Mutating a nanobody against RnfG

The target is the electron transport complex protein RnfG from Bacteroidota, possibly a single domain of it.

Target sequence: MQKRTIKICLGSSCFSRGNSANVKVIKQFIQDNTLDAELTFTGRLCENMCSRGPVIVIDEKVYENVNLSRLCKILKEEFKC

Starting nanobody, numbered sequentially along the chain: QVQLVESGGGLVQPGGSLRLSCAASGSISIVIRMGWYRQAPGKQRELVAHITMIGRLNYADSVKGRFTISRDNAKNTVYLQMNSLKPEDTAVYYCNEFAFRIDPDDDYSVEPEDSWGQGTQVTVSS

In silico complex, binder last:
């Protein structure tokens, strides 16, 4: 049984506003697919680099500029059956 | 506004088969799951089957082994293959999509949305 980790950057208001929408989608995605995934929040992932946001880390893989369309693709690739 | 169009219902004899289709069109959304519910006269609407974003399948116990849900992501269409139909399968079958609607006027806003088709009648009778 392998637990996945999703880290969501909450740095700067620009990043946190973008990731607030992403969080809603990710939470529902985890629930609907009954995933064994730990969702954590940190301000340290973006290091005040607004041009790279929104930033999400799945396990150890960093995803930058994650808009909602890109989020959907990322989730499908990372969690496909 | 998402629009769901069902097709494929009809009258069939017991033991027969039908294939339902549901095509989704409309605004940009992140589809969490799509599926089928049904409602017989005087009964509550019940889940028949759904398929999630990553392809996880869920079936009502009463249809397991007889119904198969599938999806064509390129066409944004979900299908329900219904085999070995019984009179108790008679109902209006509704397509359902649960999705987050992306607000084009607010890049950081999504709204959860349950969308339903108009329904297609399936009648299983001698």
């Amino acid at each position: 049984m392998q637990k996945r980790t999703i880290k969501i950057c909450l740095g700067s208001s620009c990043f946190s506003r973008g990731n607030s929408a992403n969080v809603k989608v990710i939470k529902q995605f985890i629930q609907d697919n009954t995933l064994d995934a730990e969702l954590t929040f940190t301000g340290r992932l973006c290091e005040n680099m607004c041009s790279r946001g929104p930033v999400i880390v799945i396990d150890e893989k960093v995803y930058e500029n994650v808009n909602l369309s890109r989020l959907c693709k990322i989730l499908k690739e990372e969690f496909k059956c | 506004q998402v629009q769901l169009v069902e097709s494929g219902g009809g009258l069939v004899q017991p033991g027969g088969s039908l294939r339902l289709s549901c095509a989704a069109s409309g605004s940009i959304s992140i589809v969490i799951r799509m599926g089928w519910y049904r409602q017989a006269p005087g009964k509550q609407r019940e889940l028949v089957a759904h398929i999630t974003m990553i392809g996880r399948l869920n079936y009502a116990d009463s249809v397991k082994g007889r119904f198969t849900i599938s999806r064509d992501n390129a066409k944004n269409t979900v299908y329900l293959q219904m085999n070995s139909l019984k009179p108790e399968d008679t109902a209006v079958y509704y397509c359902n999509e649960f999705a987050f609607r992306i607000d084009p006027d607010d890049d950081y806003s999504v709204e959860p949305e349950d969308s339903w088709g108009q329904g297609t009648q399936v009648t299983v009778s001698s």

All structures and outcomes here come from computational prediction, not from experiment.

The first candidate combines I30L in CDR1 with M53D in CDR2. The binder's I30 rests against target residues V25, L68 and C72, and its M53 against target F29, C72 and K76. Predicted affinity falls, and the starting nanobody remains the working design. The candidate has no reliable placement on the target. Putting a charged aspartate beside a largely nonpolar patch may be costly, though leucine's different branching could also matter.

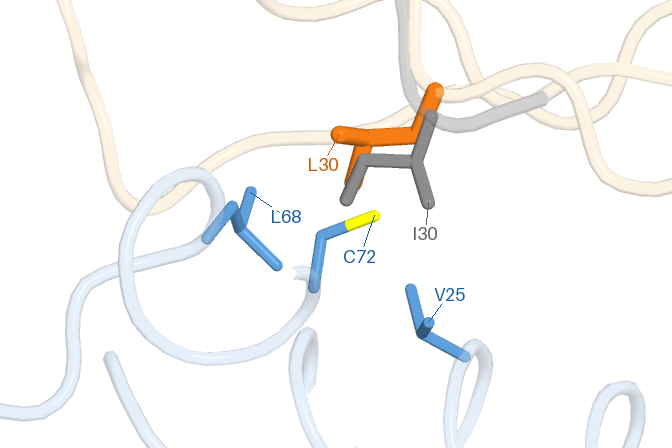
I30L with target V25, L68 and C72; close-ups show the old side chain in gray, the new in orange and target residues in blue. Throughout, dashed lines are the polar contacts of just the one model drawn; the text goes by what most predictions agree on, which may be fewer bonds.

V110F enlarges a CDR3 valine that touches the target's A21 and K24. The mutation is predicted to be harmful and is dropped. No dependable binding arrangement emerges, perhaps because the ring is hard to accommodate with the loops as they sit in this design.

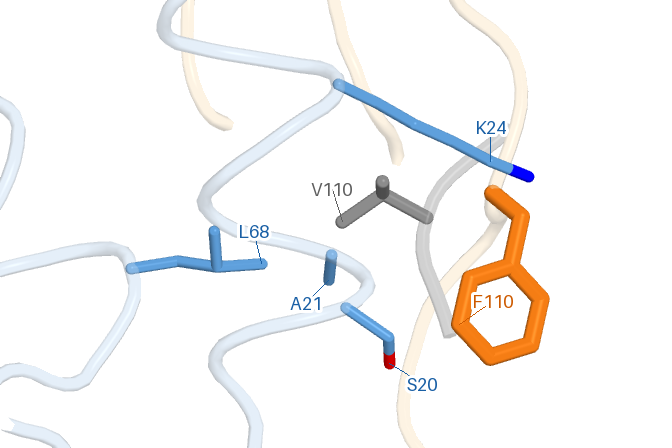
V110F beside target S20, A21, K24 and L68.

Next, I30F is paired with F98Q. The binder's I30 lies on target V25, L68 and C72, while F98 in CDR3 leans on target Q28. Predicted affinity decreases, so neither is kept. The complex is too uncertain to read, but crowding at position 30 and loss of a flat packing surface at 98 are both plausible.

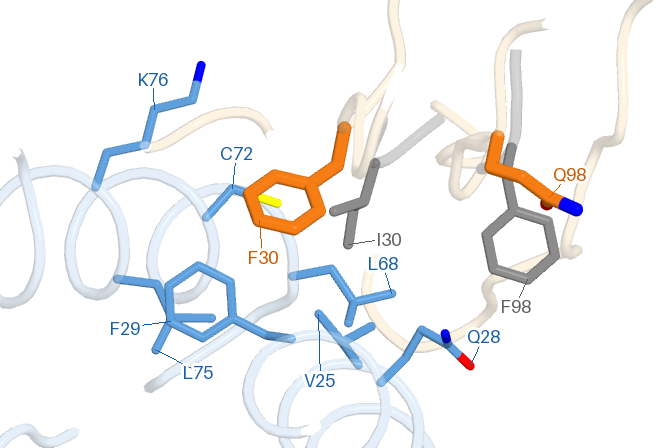
I30F and F98Q among target residues including V25, Q28, L68 and C72.

T52H and I54M both alter CDR2, where T52 hydrogen-bonds to the target's N33 and I54 sits against target F29, N33, F79 and C81. Predicted affinity falls sharply, and the pair is discarded. Without a trustworthy structure, the effects cannot be separated. Histidine may be too bulky to reproduce the threonine's hydrogen bond.

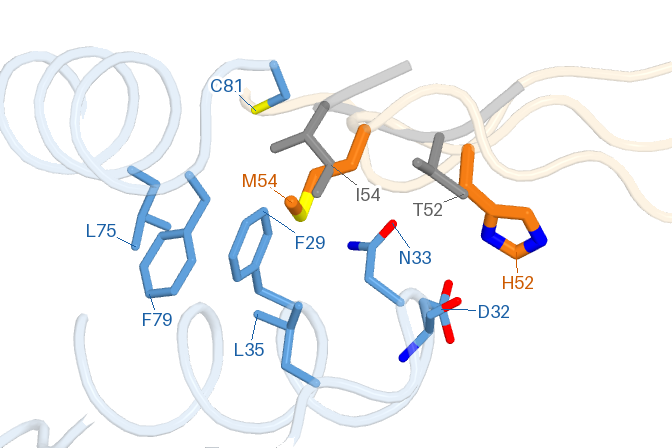
T52H and I54M near target F29, N33, L35, F79 and C81.

Another candidate joins T52H to I32P. The binder's I32 touches target Q28 and D32, and T52 has its hydrogen bond to target N33. This combination is predicted to be very harmful, leaving the working design unchanged. Again the nanobody finds no convincing position. Suspicion of histidine at 52 grows, although proline could also distort CDR1 by restricting its backbone.

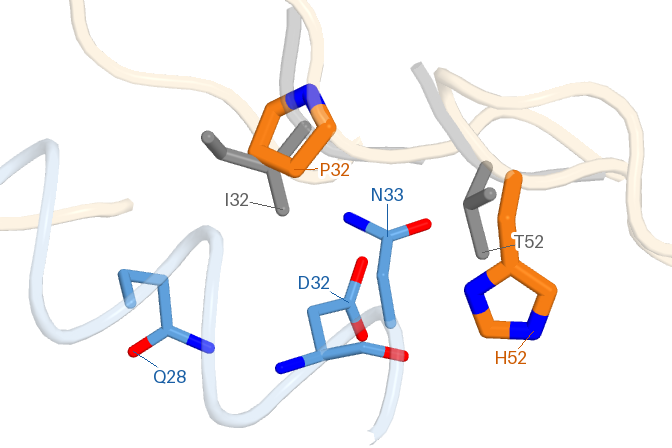
I32P and T52H with target Q28, D32 and N33.

I32F comes with I54M, replacing the isoleucine on target Q28 and D32 and the one on target F29, N33, F79 and C81. Predicted affinity rises, and this becomes the working design. The binder's F32 now spreads over target V25, Q28 and F29, and M54 contacts F29, N33, L35 and F79. The binder's R33 also settles against target D32, its salt bridge partner. The ring probably covers more nonpolar helix surface, while flexible methionine reaches L35, but the gain belongs to the pair. Methionine at 54 is evidently tolerable here, which points further toward T52H in the earlier loss.

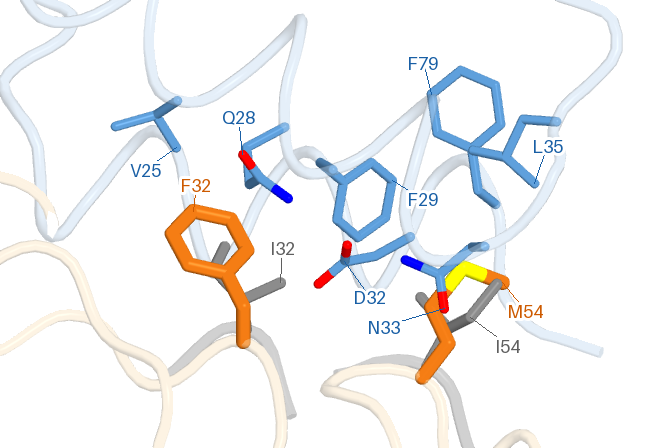
I32F and I54M against target V25, Q28, F29, N33, L35 and F79.

R33E and T52S change the binder's arginine that forms the salt bridge to target D32 and the threonine that hydrogen-bonds to target N33. A large decrease in predicted affinity follows, and both are set aside. The modelled binding mode is unreliable. Serine retains a hydroxyl, whereas glutamate puts a negative charge opposite an aspartate, so repulsion is the likelier explanation.

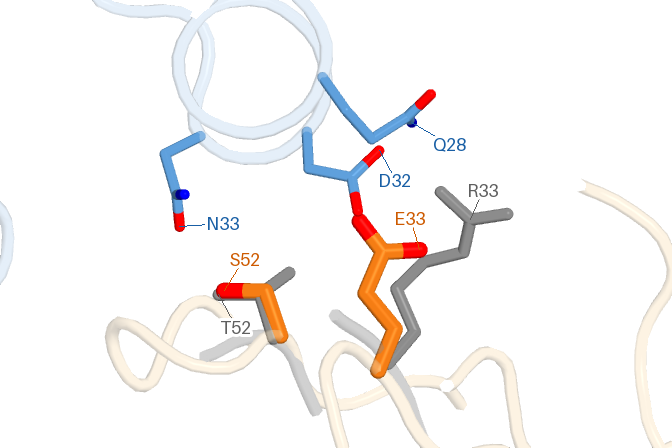
R33E and T52S, overlaid on the working design's pose, with target Q28, D32 and N33.

The following candidate carries I30V and F100H. The binder's I30 meets target V25, L68 and C72, and F100 in CDR3 lies along target K24, V25 and Q28. Predicted affinity drops steeply, and the candidate is not adopted. Its contacts cannot be assigned with confidence. A shorter side chain at 30 and a more polar ring at 100 could each weaken nonpolar packing around the target's V25.

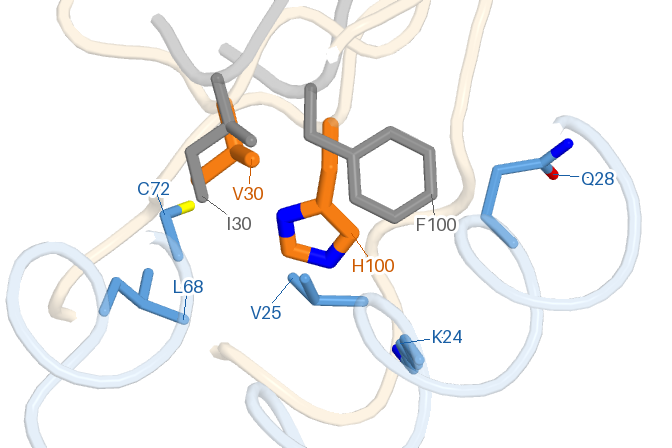
I30V and F100H beside target K24, V25, Q28, L68 and C72.

M54H acts alone on the methionine nestled among target F29, N33, L35 and F79. It is predicted to be strongly harmful, so methionine stays. No credible complex is obtained. Since isoleucine and methionine both fit here, this mostly hydrophobic site probably prefers an aliphatic chain to a rigid, polar ring.

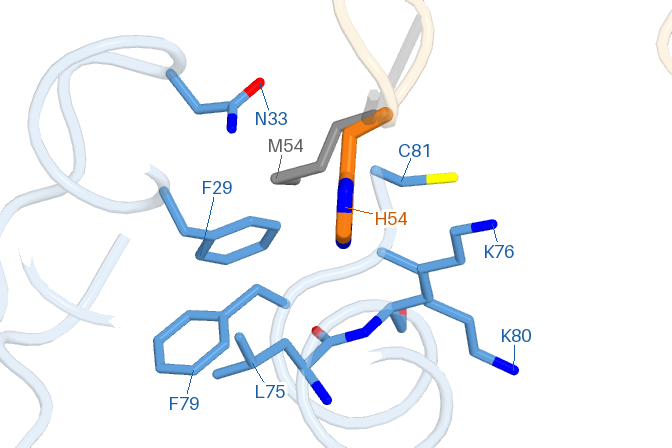
M54H, placed on the working design's pose, near target F29, N33, F79 and C81.

I30K and F100N replace the binder's contacts with target V25, L68 and C72 and with target K24, V25 and Q28, respectively. Predicted affinity decreases greatly, and neither goes forward. The nanobody's position is again unresolved. Both mutations bring polar groups to where hydrophobic side chains covered the target's V25, and burying such groups without partners is usually unfavorable.

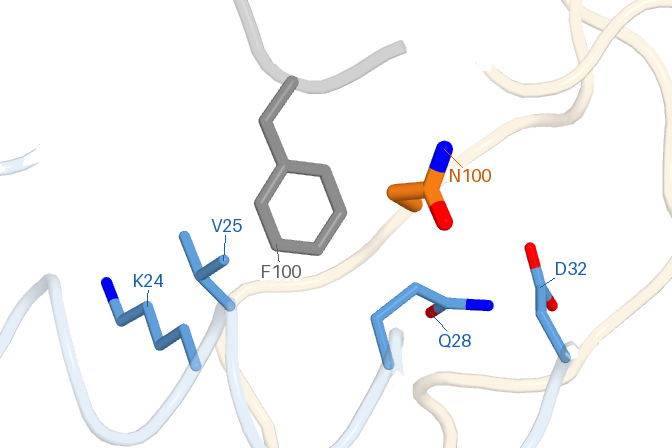
F100N, superimposed on the working design's pose, with target K24, V25, Q28 and D32.

T52L is tested with F100S, altering the hydrogen bond partner of target N33 and the ring on target K24, V25 and Q28. The working design stands, as predicted affinity falls a long way. There is no dependable structure to inspect. Leucine's side chain cannot hydrogen-bond and serine supplies little packing surface, so either could be responsible.

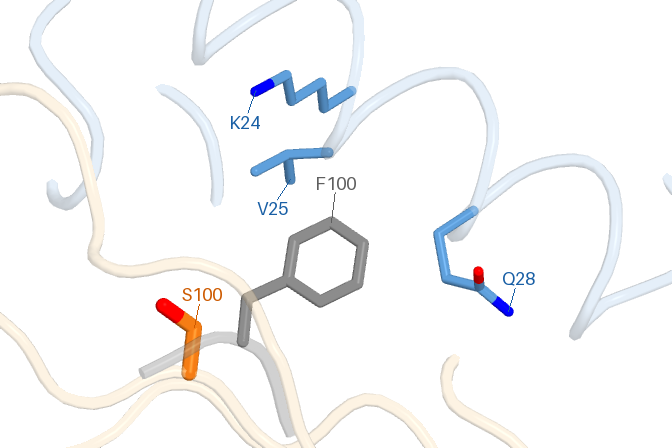
F100S, set onto the working design's pose, beside target K24, V25 and Q28.

T52D accompanies Y108F. The binder's T52 bonds to target N33, and Y108 in CDR3 rests on target R17 and G18. The pair is predicted to be harmful and is left behind. F108 keeps the tyrosine's contacts, but D52 only grazes N33. The binder's M54 loses target N33 and F79, and R33 no longer lies against target D32. New hydrogen bonds from the binder's R56 to N33 and the D32 backbone, and contact between F32 and target D32, apparently do not compensate. The changes cluster around CDR2, which suggests the aspartate as the main cause.

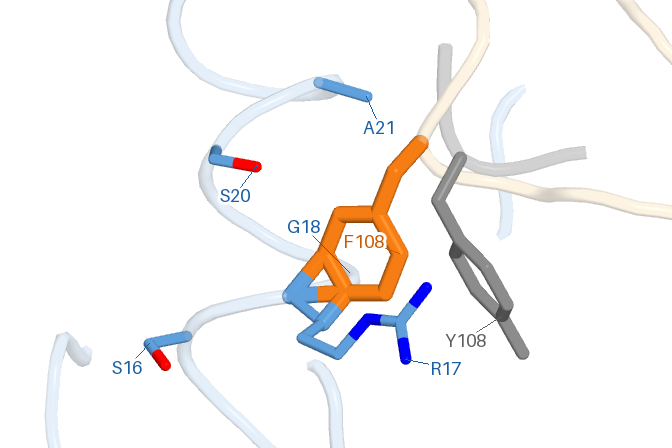
Y108F with target S16, R17, G18, S20 and A21.

F100V and Y108D exchange two binder rings, the first on target K24, V25 and Q28 and the second on target R17 and G18. Predicted affinity decreases, and both rings are retained. The candidate's placement is uncertain. Valine probably covers less of the helix, and aspartate may be too short to pack against R17 despite its complementary charge.

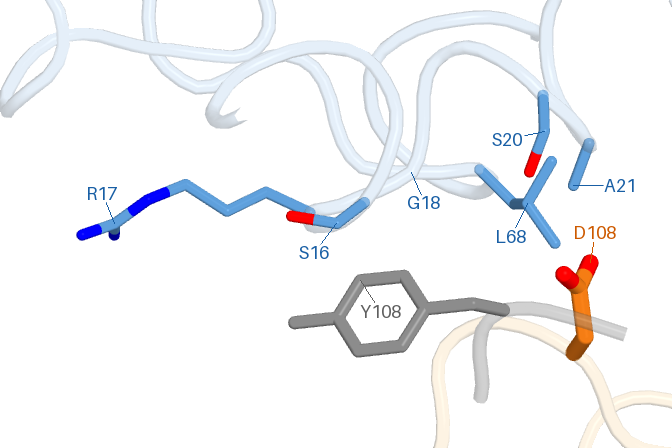
Y108D, mapped onto the working design's pose, near target R17, G18, A21 and L68.

Y108K changes only the tyrosine on the target's R17 and G18. The mutation is predicted to be harmless, but with no clear gain it is not carried forward. K108 touches the same residues, and the binder's M54 picks up target C81. Lysine's long chain may stand in for the ring, suggesting that aromaticity is not essential here.

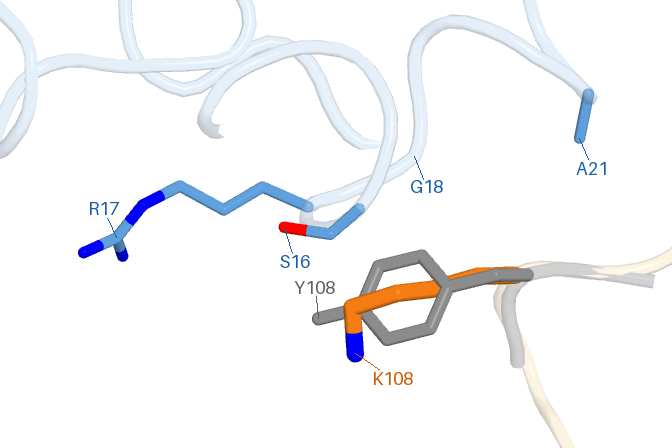
Y108K beside target S16, R17, G18 and A21.

F32A removes the binder's ring from target V25, Q28 and F29. Predicted affinity falls, so F32 remains. Alanine makes only glancing contact with target Q28 and D32. Farther away, the binder's I102 loses target L68 and Y108 loses R17, while T52, M53 and M54 gain target D32, C72 and C81, respectively. This single mutation supports a real role for F32 in the model, probably both covering the helix and positioning the other loops.

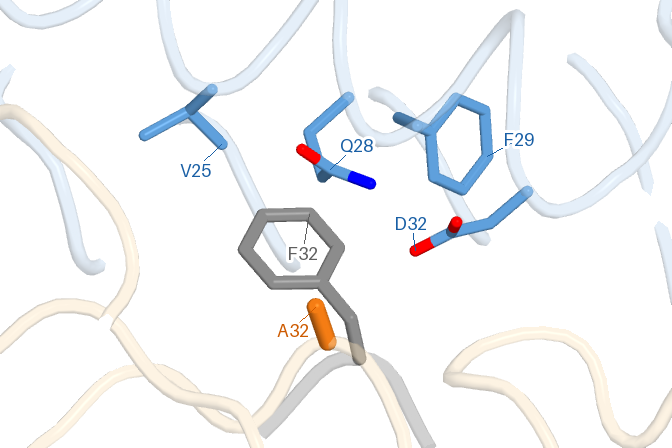
F32A with target V25, Q28, F29 and D32.

F100Y adds a hydroxyl to the ring lying on target K24, V25 and Q28. Predicted affinity increases, and the candidate takes over as the working design. Y100 preserves that packing and hydrogen-bonds to Q28. The binder's M53 and M54 gain target C81, and the M54 backbone bonds to target N33. Meanwhile R56 loses a bond to the N33 backbone, and V110 leaves target K24. Tyrosine likely suits this site because it adds a polar contact while keeping the full six-membered ring, which histidine, asparagine, serine and valine all lack.

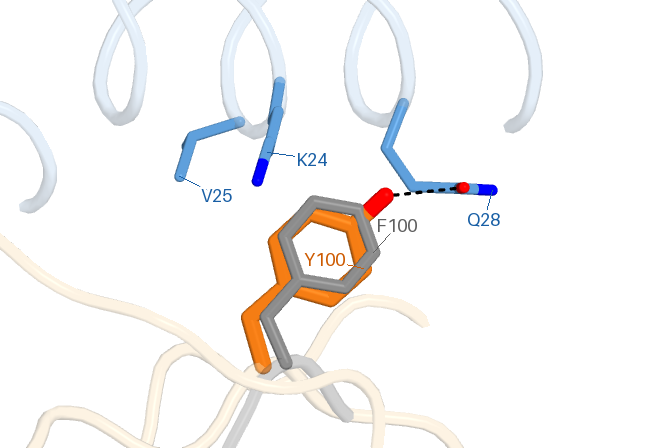
F100Y against target K24, V25 and Q28.

V110F is now combined with P112E. In the working design, V110 touches target L68, and P112, also in CDR3, has no lasting contact with the target. The pair is predicted to be helpful, and both are kept. F110 spans target A21, K24 and L68, E112 makes no persistent contact, and the binder's M53 loses target K76. The ring's wider coverage may explain the gain, yet V110F alone lowered predicted affinity in the starting design. Removing proline may free the loop, or the intervening mutations may make room; the contacts do not settle which.

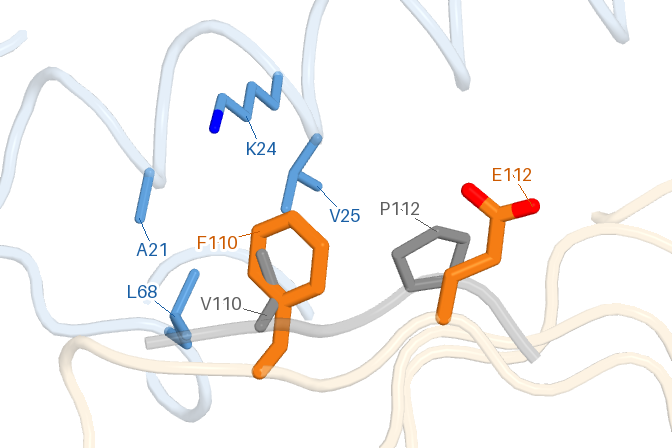
V110F and P112E, with target A21, K24, V25 and L68.

This candidate is the best overall. It carries I32F, I54M, F100Y, V110F and P112E, with a confidently modelled interface and much higher predicted affinity than the start.

Final sequence: QVQLVESGGGLVQPGGSLRLSCAASGSISIVFRMGWYRQAPGKQRELVAHITMMGRLNYADSVKGRFTISRDNAKNTVYLQMNSLKPEDTAVYYCNEFAYRIDPDDDYSFEEEDSWGQGTQVTVSS

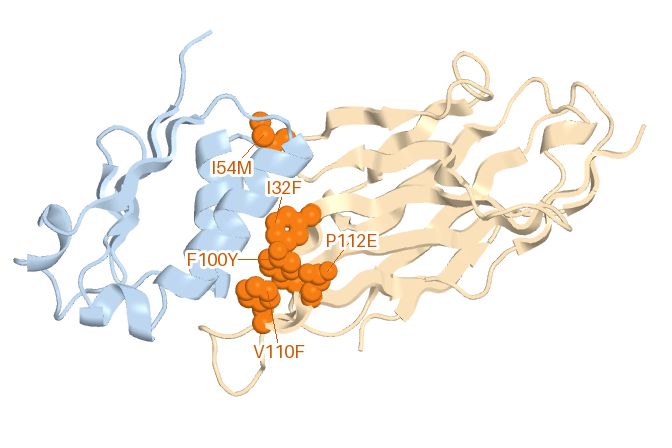
The final complex, with the target in pale blue, the binder in pale orange and side chains that differ from the start as orange spheres.

Against this target, the predictions favor broad nonpolar coverage of the helix bearing V25, Q28 and F29. The binder provides it with phenylalanine at 32 and tyrosine at 100, whose hydroxyl can bond to Q28, supported by I30, M53 and F98. Position 54 suits an aliphatic side chain such as methionine among target F29, L35, F79 and C81. Beside these, the favored polar contacts are the binder's R33 with target D32 and its T52 with target N33.

CDR3 extends the modelled interface, with I102 on target L68 and S69 and D107 hydrogen-bonding to target N67, L68 and S69, although neither position is varied. Position 108 accepts tyrosine or lysine against target R17 and G18. Phenylalanine at 110 is favored only in the later background, together with E112.

The predictions disfavor alanine at 32 and histidine at 54. They also argue against reversing the charge at 33, replacing I30 or T52, or putting a smaller side chain at 100, though that evidence comes entirely from paired mutations.